# Antibody Fv variants against methenyltetrahydrofolate cyclohydrolase

The target, methenyltetrahydrofolate cyclohydrolase: MAKQIQKEIQRGVESWISLGNRRPHLSIILVGDNPASHTYVRKKIRAASAVGICSEIILKPKDVSQEELLDITDQLNMDPRVSGILVQLPLPEAAQLWSGLEVFGI

The starting Fv (each chain numbered sequentially, with H: for heavy, L: for light and no prefix for the target): VH: QVQLVQSGAEVKKPGASVKVSCKAFGYDFTGNYIHWVRQAPGQGLEWVGWIYPIFDRTNYAQKFQGRVTMTRDTSISTAYMELSRLRSDDTAVYYCARQDRGTRNLDIWGQGTMVTVSS VL: DIQMTQSPSSVSASVGDRVTIACRASESIDIFLNWYQQRPGKAPQLLIYANSGLLSGVPSRFSGSGSGTDFTLTINSLQPEDFATYYCQQSRRLRWTFGGGTKLEIK

The two are predicted to dock like this:
Amino acid sequence: MAKQIQKEIQRGVESWISLGNRRPHLSIILVGDNPASHTYVRKKIRAASAVGICSEIILKPKDVSQEELLDITDQLNMDPRVSGILVQLPLPEAAQLWSGLEVFGI
Amino acid sequence: QVQLVQSGAEVKKPGASVKVSCKAFGYDFTGNYIHWVRQAPGQGLEWVGWIYPIFDRTNYAQKFQGRVTMTRDTSISTAYMELSRLRSDDTAVYYCARQDRGTRNLDIWGQGTMVTVSS
Amino acid sequence: DIQMTQSPSSVSASVGDRVTIACRASESIDIFLNWYQQRPGKAPQLLIYANSGLLSGVPSRFSGSGSGTDFTLTINSLQPEDFATYYCQQSRRLRWTFGGGTKLEIK
């Protein structure tokens, strides 16, 4: 099931690019050094790569302010390369203002 | 058709407040930034700030901090700019303009709202 | 906030001339500079984005160049409809700023 969905997404990405569009790009905001969070992000990057989506990590220290994180999301929203924004938060009660791309089940 | 339509001209006395509206048509209002830019008679363009409607986030030029408030009503696709403690040098045309997501520019402009501050 | 300095404040030129307008930022803005054209009595219109990107429908006689702190707008073979005021604007930081404008007058 997951392999068939991956192939369908990959074909969609290839069709999108063949129409002259920019390769989809996922920006991931990762806060702190929690090993579980880093593992989840790595798996999401691998899943994105498997379907032809570029990705990058924006790593911030665990004491980053909420205002700085929000400013980063505004900068990413303005970036023509960026198709999606994922915020991987370490907090158990993290606000869901910009929930990540969890649809892939990573 | 994508457009921004602003409220009509205002005449105010010094010390009052003004609230200008900007209604969006033909695009996803909540996912795009609205900027406010003013132009005093015979002068250049001056950036006032932006609002991001989906999260109700704002950012204001330093000189307007504490005097400007930008709000929105997503149910009617309308942005607002309120400027308080008006002075005669706040007399200007006030424009709203759209920044499309994934861009760093203003591609759609409202028609402008003249605000006159005189005693 | 980043200060944007435009020069000259005004210029007179003839149809067919080449005109260059300068814009300087108080700190590096990379390529995040836009140019707007404003005709008398009208709202501004986007002309050039990201330093050198021409908006669809903008004539090829318009071009933008530069990077960092120093930028230019060039109009080759000036036409009567180019009579307008031109503004540069930085979008590098979350707080945007405009240049003071350059009024282009046709002789």

All structures and effects on binding described here come from computation rather than measurement.

## Step 1: H:R57→F/H:Q99→W

With the starting Fv as the template, H:R57→F/H:Q99→W is predicted to impair binding severely. H:R57 in CDR-H2 lies against target L70 and forms salt bridges with D71 and D74, while H:Q99 in CDR-H3 rests on M78. The variant cannot be placed reliably, so its contacts are unknown. Losing a positive charge beside two carboxylates is a plausible cause, as is crowding M78 with an indole.

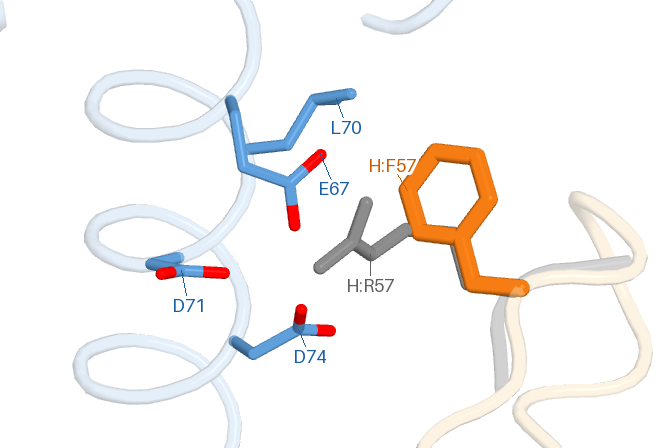
H:R57→F overlaid on the template's pose, with the old side chain gray, the new one orange and target E67, L70, D71 and D74 blue. Here and below, any dashes link polar atoms that lie close in one sampled model; the discussion ignores those that don't recur across predictions.

## Step 2: H:G102→A/L:R93→K

H:G102→A/L:R93→K leaves predicted binding about the same, and the template stays. The backbone hydrogen bond from H:G102 to N77 disappears, as does the glancing contact of L:R93 with Q75. The pose shifts and other contacts with N77 and Q75 go, but H:R104 now bonds to the backbone of L76, N77 and D79, which may compensate.

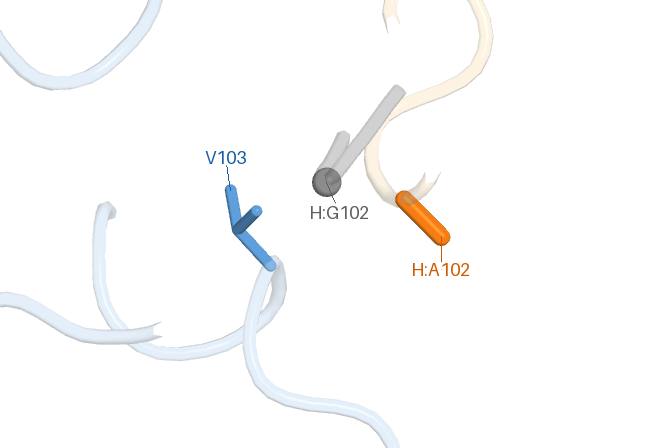
H:G102→A near target V103, with the old binder overlaid on the new pose.

## Step 3: H:W50→R/L:R93→Y

For H:W50→R/L:R93→Y, the predicted loss is large. In the template, the H:W50 indole of CDR-H2 covers D74 and M78, whereas L:R93 only grazes Q75. With no dependable pose for the variant, the missing aromatic surface is the likelier explanation, though the two mutations are not separated.

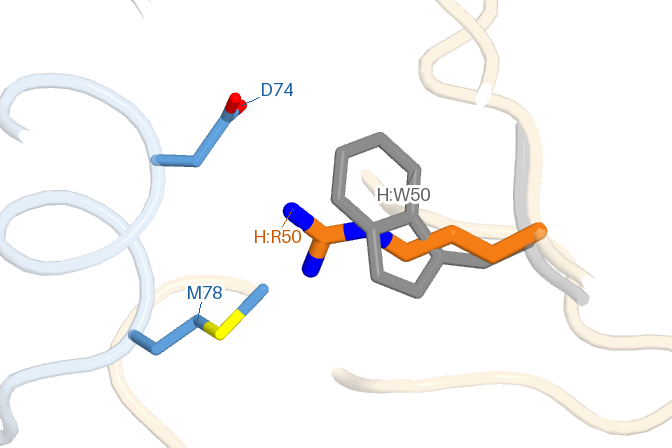
H:W50→R overlaid on the template's pose, beside target D74 and M78.

## Step 4: H:R101→Y

H:R101→Y alone makes the Fv far less likely to bind, by the model. This CDR-H3 arginine hydrogen-bonds to N77, and the tyrosine variant finds no convincing pose. A rigid ring may be unable to reach the same partner or fit the same space.

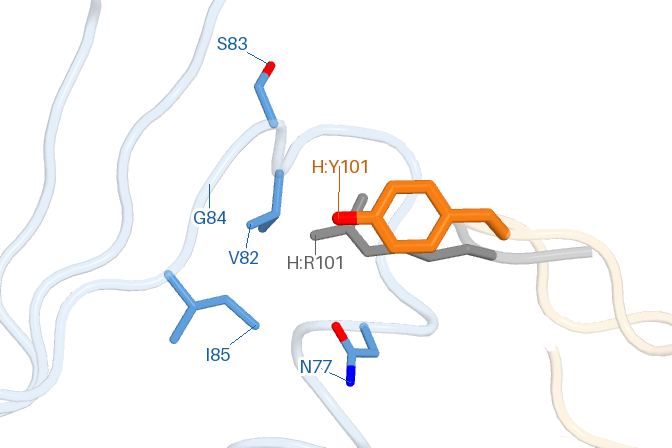
H:R101→Y overlaid on the template's pose, near target N77 and V82 to I85.

## Step 5: H:Q99→N/L:L94→I

With H:Q99→N/L:L94→I, predicted binding is weaker. Both original residues touch M78, and L:L94 in CDR-L3 also lies along D71, D74 and Q75 of the target helix. The new contacts are uncertain, but a shorter amide or a branch nearer the backbone could spoil a close fit, conservative as these mutations look.

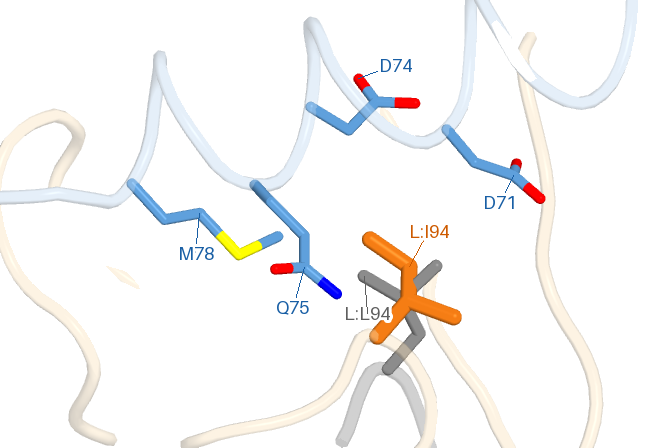
L:L94→I with target D71, D74, Q75 and M78.

## Step 6: H:F55→V/H:T103→W

The pair H:F55→V/H:T103→W brings a large predicted loss. H:F55 in CDR-H2 leans on target L97, and H:T103 in CDR-H3 just reaches M78. Valine offers less hydrophobic surface and tryptophan needs much more room, but without a trustworthy pose neither can be singled out.

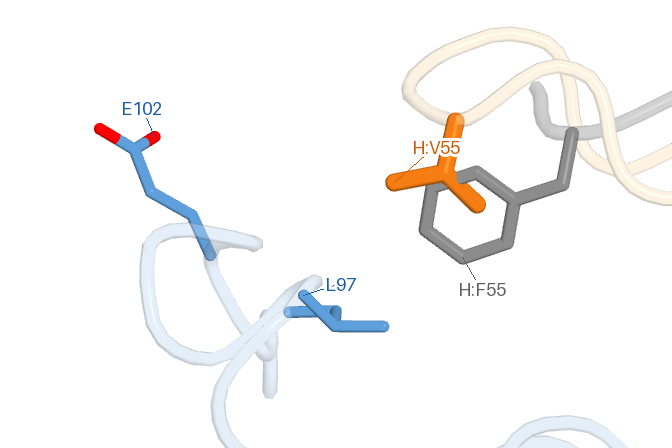
H:F55→V with target L97 and E102.

## Step 7: H:Y52→R

H:Y52→R is predicted to improve binding, and this variant becomes the template. The CDR-H2 tyrosine sits against N77 and hydrogen-bonds to it; arginine instead bonds to T73 and forms a salt bridge with D74. A long cation appears well suited to this acidic helix face.

The pose also shifts. H:F55 meets L70, and H:Q99 and H:R104 gain bonds to the backbone of N77 and L76, respectively. In exchange, H:R101 and H:G102 release N77, and H:R104 releases Q75.

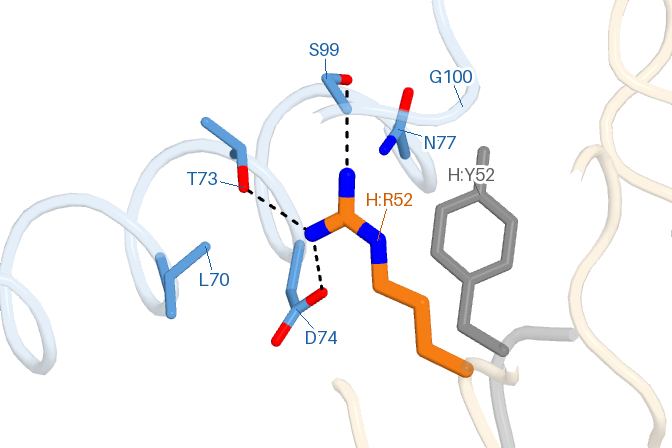
H:Y52→R with target L70, T73, D74 and N77.

## Step 8: H:W50→M/H:R104→N

Predicted binding is far weaker after H:W50→M/H:R104→N. In the template, H:R104 of CDR-H3 hydrogen-bonds to the backbone of L76, N77, D79 and V82, where the helix runs into a loop. Helix ends of this kind expose carbonyls that welcome a cation, and asparagine is short and neutral. Methionine also gives up the broad ring over D74 and M78. Either could matter, and the variant's pose is unresolved.

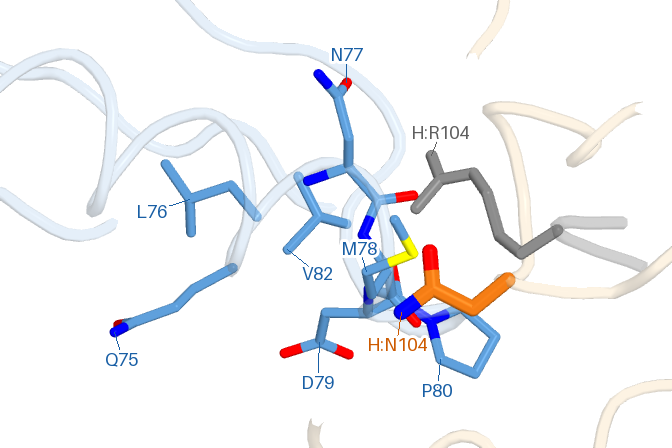
H:R104→N overlaid on the template's pose, beside target Q75 to P80 and V82.

## Step 9: L:G53→D/L:S91→Q

L:G53→D/L:S91→Q gives a predicted gain, and both mutations join the template. In CDR-L2, where glycine has no stable contact, L:D53 forms a salt bridge with R22. In CDR-L3, serine only brushes M78, while the longer L:Q91 hydrogen-bonds to its backbone. H:R52 also picks up a salt bridge with E102. Each mutation adds a sensible polar contact, so the credit cannot be assigned to one.

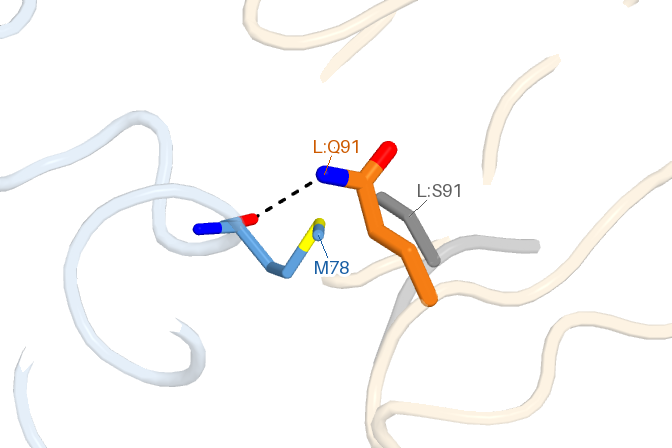
L:S91→Q beside target M78.

## Step 10: H:R104→H/L:D30→E

H:R104→H/L:D30→E makes no appreciable difference to predicted binding and is not kept. Histidine retains the backbone bonds to N77, D79 and V82, losing the one to L76. In CDR-L1, glutamate pairs with R81 just as aspartate does. Both replacements seem to preserve the essential chemistry.

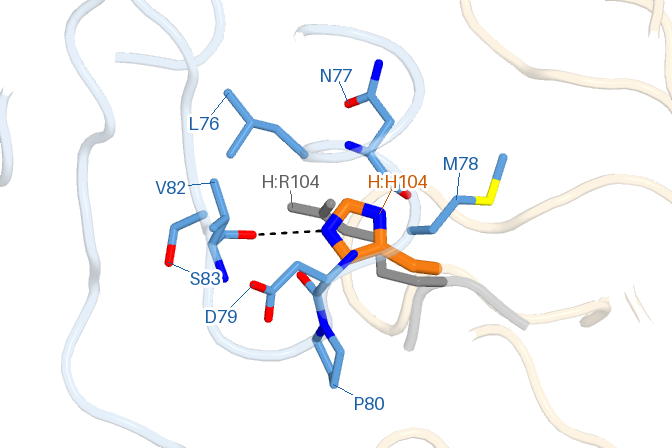
H:R104→H with target L76 to P80, V82 and S83.

## Step 11: H:W50→Y/L:I31→E

By the model, the H:W50→Y/L:I31→E variant is less likely to bind. The smaller ring of tyrosine keeps M78 but loses D74. L:I31 lies against R81, yet glutamate there makes no lasting contact despite its complementary charge. The salt bridges from L:D30 to R81 and from H:R52 to E102 also vanish. Placing an acid near an arginine does not guarantee an ion pair.

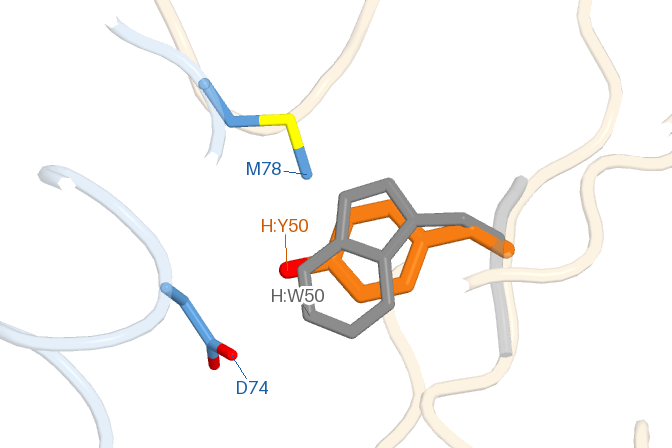
H:W50→Y with target D74 and M78.

## Step 12: H:R101→I/L:Q91→K

With H:R101→I/L:Q91→K, predicted binding holds level, so the template is unchanged. H:R101, which in this template bonds to the backbone of V103 and F104, gives way to nonpolar contact with N77 and V103. L:K91 loses the bond to the M78 backbone. Other contacts come and go, and new packing of L:I31 on P80 and L:F32 on M78 may offset the losses. Arginine is therefore dispensable at H:101 here; the result of step 4 may reflect tyrosine's shape or the earlier pose.

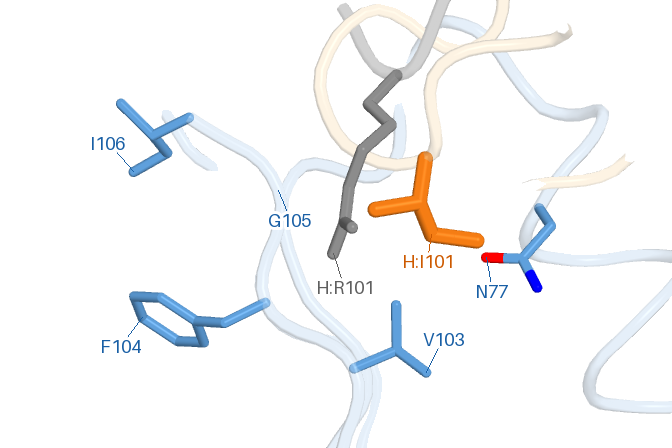
H:R101→I with target N77 and V103 to I106.

## Step 13: H:Y33→P/H:R52→G

H:Y33→P/H:R52→G is predicted to impair binding greatly. H:Y33 in CDR-H1 hydrogen-bonds to D74 and N77 and lies against M78, while H:R52 engages T73, D74 and E102. No reliable pose emerges. Neither proline nor glycine can supply those polar side-chain contacts, and both may alter the loop backbones.

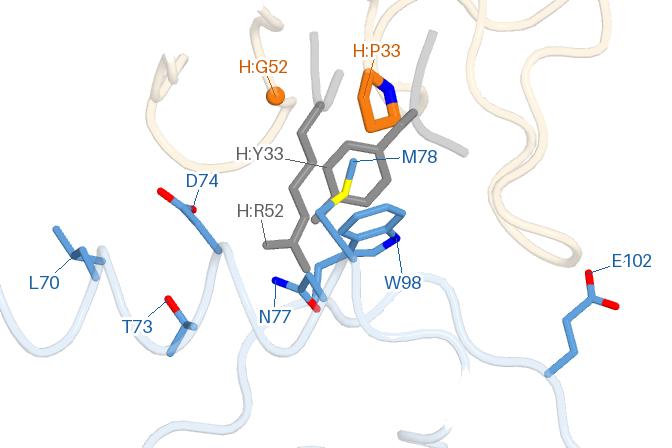
H:Y33→P/H:R52→G with target T73, D74, N77, M78 and E102.

## Step 14: H:R104→K/H:N105→G

Predicted binding is stronger with H:R104→K/H:N105→G, which becomes the template. Lysine keeps the packing against N77, M78 and P80 and the backbone bonds to D79 and V82, but drops those to L76 and N77. Neither residue at H:105 holds a target contact. H:R52 loses E102, while L:I31 gains contact with P80, and L:F32 and L:L94 with M78. The slimmer cation, a more flexible CDR-H3, or both may let the light chain settle closer.

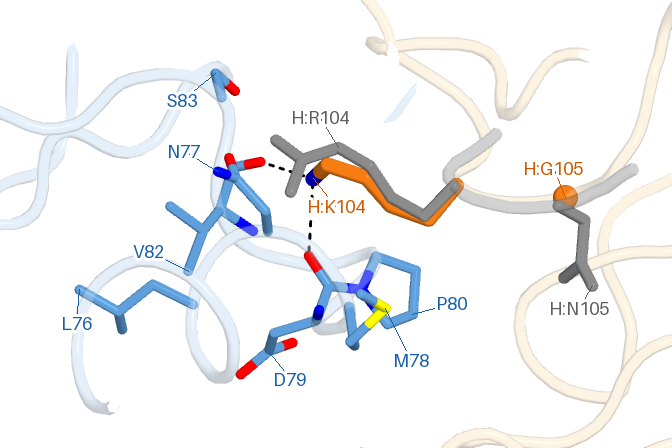
H:R104→K/H:N105→G with target L76 to P80, V82 and S83.

## Step 15: H:Y33→W/L:A50→Y

H:Y33→W/L:A50→Y produces a steep predicted loss. Tryptophan still covers D74, N77 and M78, but makes neither of tyrosine's hydrogen bonds. In CDR-L2, alanine touches P80, and the larger L:Y50 spreads onto R22 and R81 too. It seems to displace its neighbours, since L:D30 loses R81 and L:I31 loses both P80 and R81. A new bond from H:K104 to the N77 backbone does not make up for this.

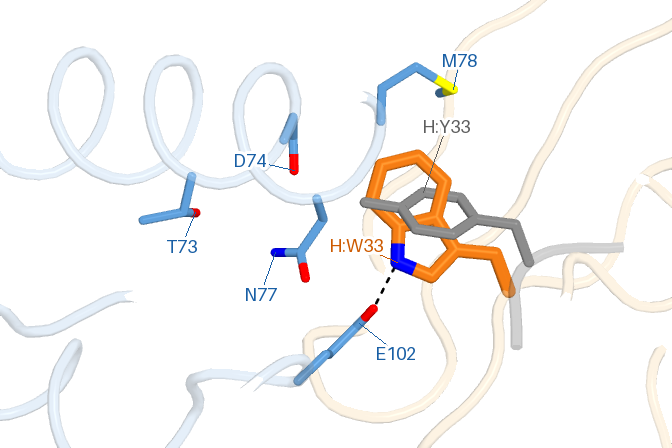
H:Y33→W with target T73, D74, N77, M78 and E102.

## Step 16: H:Y33→V/L:L94→E

The combination H:Y33→V/L:L94→E is predicted to impair binding. Valine loses the bonds to D74 and N77 and only skims N77 and M78. Leucine's contact with D74, Q75 and M78 shrinks to a marginal one between glutamate and Q75, perhaps because the acidic helix repels it. L:F32 also leaves M78, so the methionine loses cover from several sides.

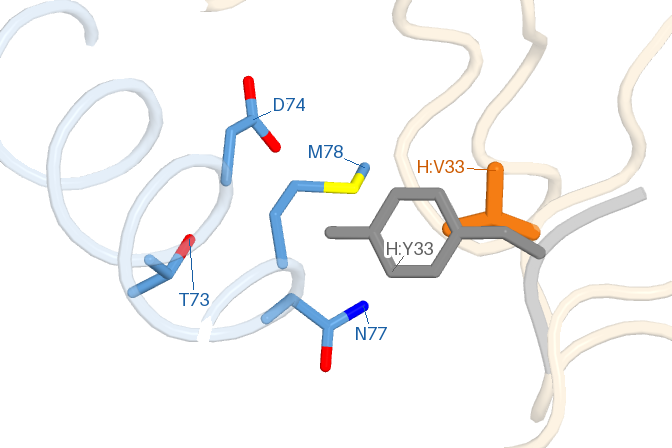
H:Y33→V with target T73, D74, N77 and M78.

## Step 17: H:F55→G

H:F55→G is essentially neutral for predicted binding and is not carried forward. The ring's contact with L70 goes, while neighbouring H:I54 comes against E102. The phenylalanine thus looks dispensable, which hints that H:T103→W is the costlier mutation in step 6, although that template has a different pose.

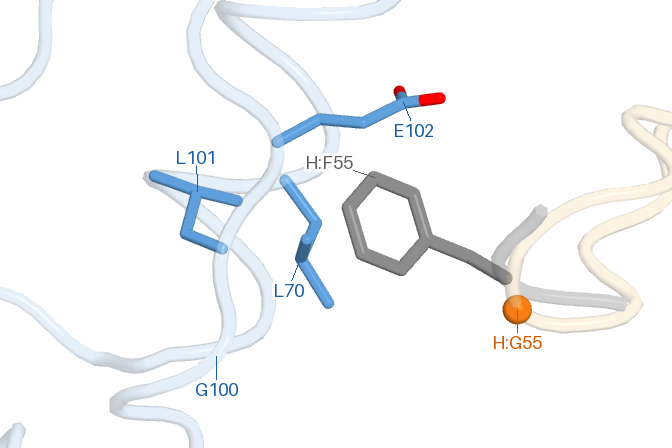
H:F55→G with target L70 and G100 to E102.

## Step 18: H:R57→K/L:F32→L

After H:R57→K/L:F32→L, the Fv is about as likely to bind, by the model, and the template stands. Lysine loses E67 but keeps L70 and the salt bridges with D71 and D74, suggesting that charge matters more here than the guanidinium itself. Leucine in CDR-L1 retains D79 and P80 without reaching M78, and L:I31 slips off P80, at no evident net cost.

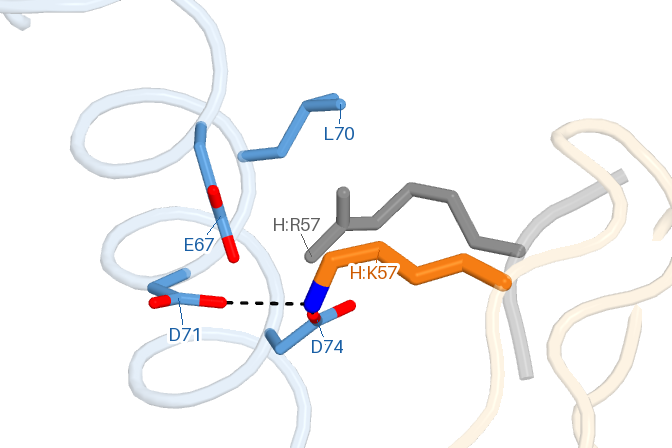
H:R57→K with target E67, L70, D71 and D74.

## The resulting design and what the predictions favor

The best design of the series is the template from step 14, carrying H:Y52→R/H:R104→K/H:N105→G/L:G53→D/L:S91→Q. Its predicted binding is far stronger than that of the starting Fv, and its interface is modelled with confidence.

Its sequence: VH: QVQLVQSGAEVKKPGASVKVSCKAFGYDFTGNYIHWVRQAPGQGLEWVGWIRPIFDRTNYAQKFQGRVTMTRDTSISTAYMELSRLRSDDTAVYYCARQDRGTKGLDIWGQGTMVTVSS VL: DIQMTQSPSSVSASVGDRVTIACRASESIDIFLNWYQQRPGKAPQLLIYANSDLLSGVPSRFSGSGSGTDFTLTINSLQPEDFATYYCQQQRRLRWTFGGGTKLEIK

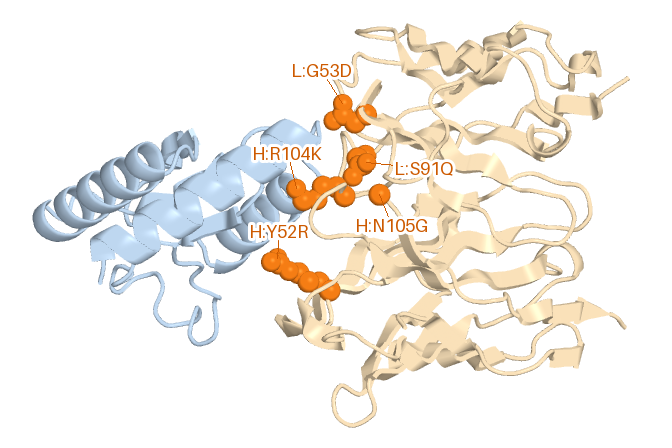
The whole complex, with the target pale blue, the binder pale orange and side chains that differ from the start as orange spheres.

Along the target's acidic helix, the predictions favor positive charge: arginine at H:52 for T73 and D74, and arginine or lysine at H:57 for D71 and D74. Around M78 they favor a close aromatic and aliphatic enclosure of H:Y33, H:W50, L:L94 and L:W96. Tyrosine seems to suit H:33 because it also bonds to D74 and N77, while glutamines at H:99 and L:91 reach the backbone of N77 and M78.

Where the helix ends, the preference is for a hydrogen-bond donor at H:104 that reaches the D79 and V82 backbone. Arginine and histidine both serve, and lysine together with glycine at H:105 does best. The target's basic loop residues are met by acids, L:D53 for R22 and aspartate or glutamate at L:30 for R81, with nonpolar L:I31, L:F32 and the small L:A50 against P80.

H:55 tolerates losing its side chain in the later pose, and H:101 accepts isoleucine, though tyrosine there is a large predicted loss in the starting Fv. The other warnings come from paired mutations and are less certain individually. The predictions argue against removing the cations that face the helix, replacing H:Y33 or H:W50, putting acids at L:31 or L:94, and adding large rings at H:99, H:103 or L:50.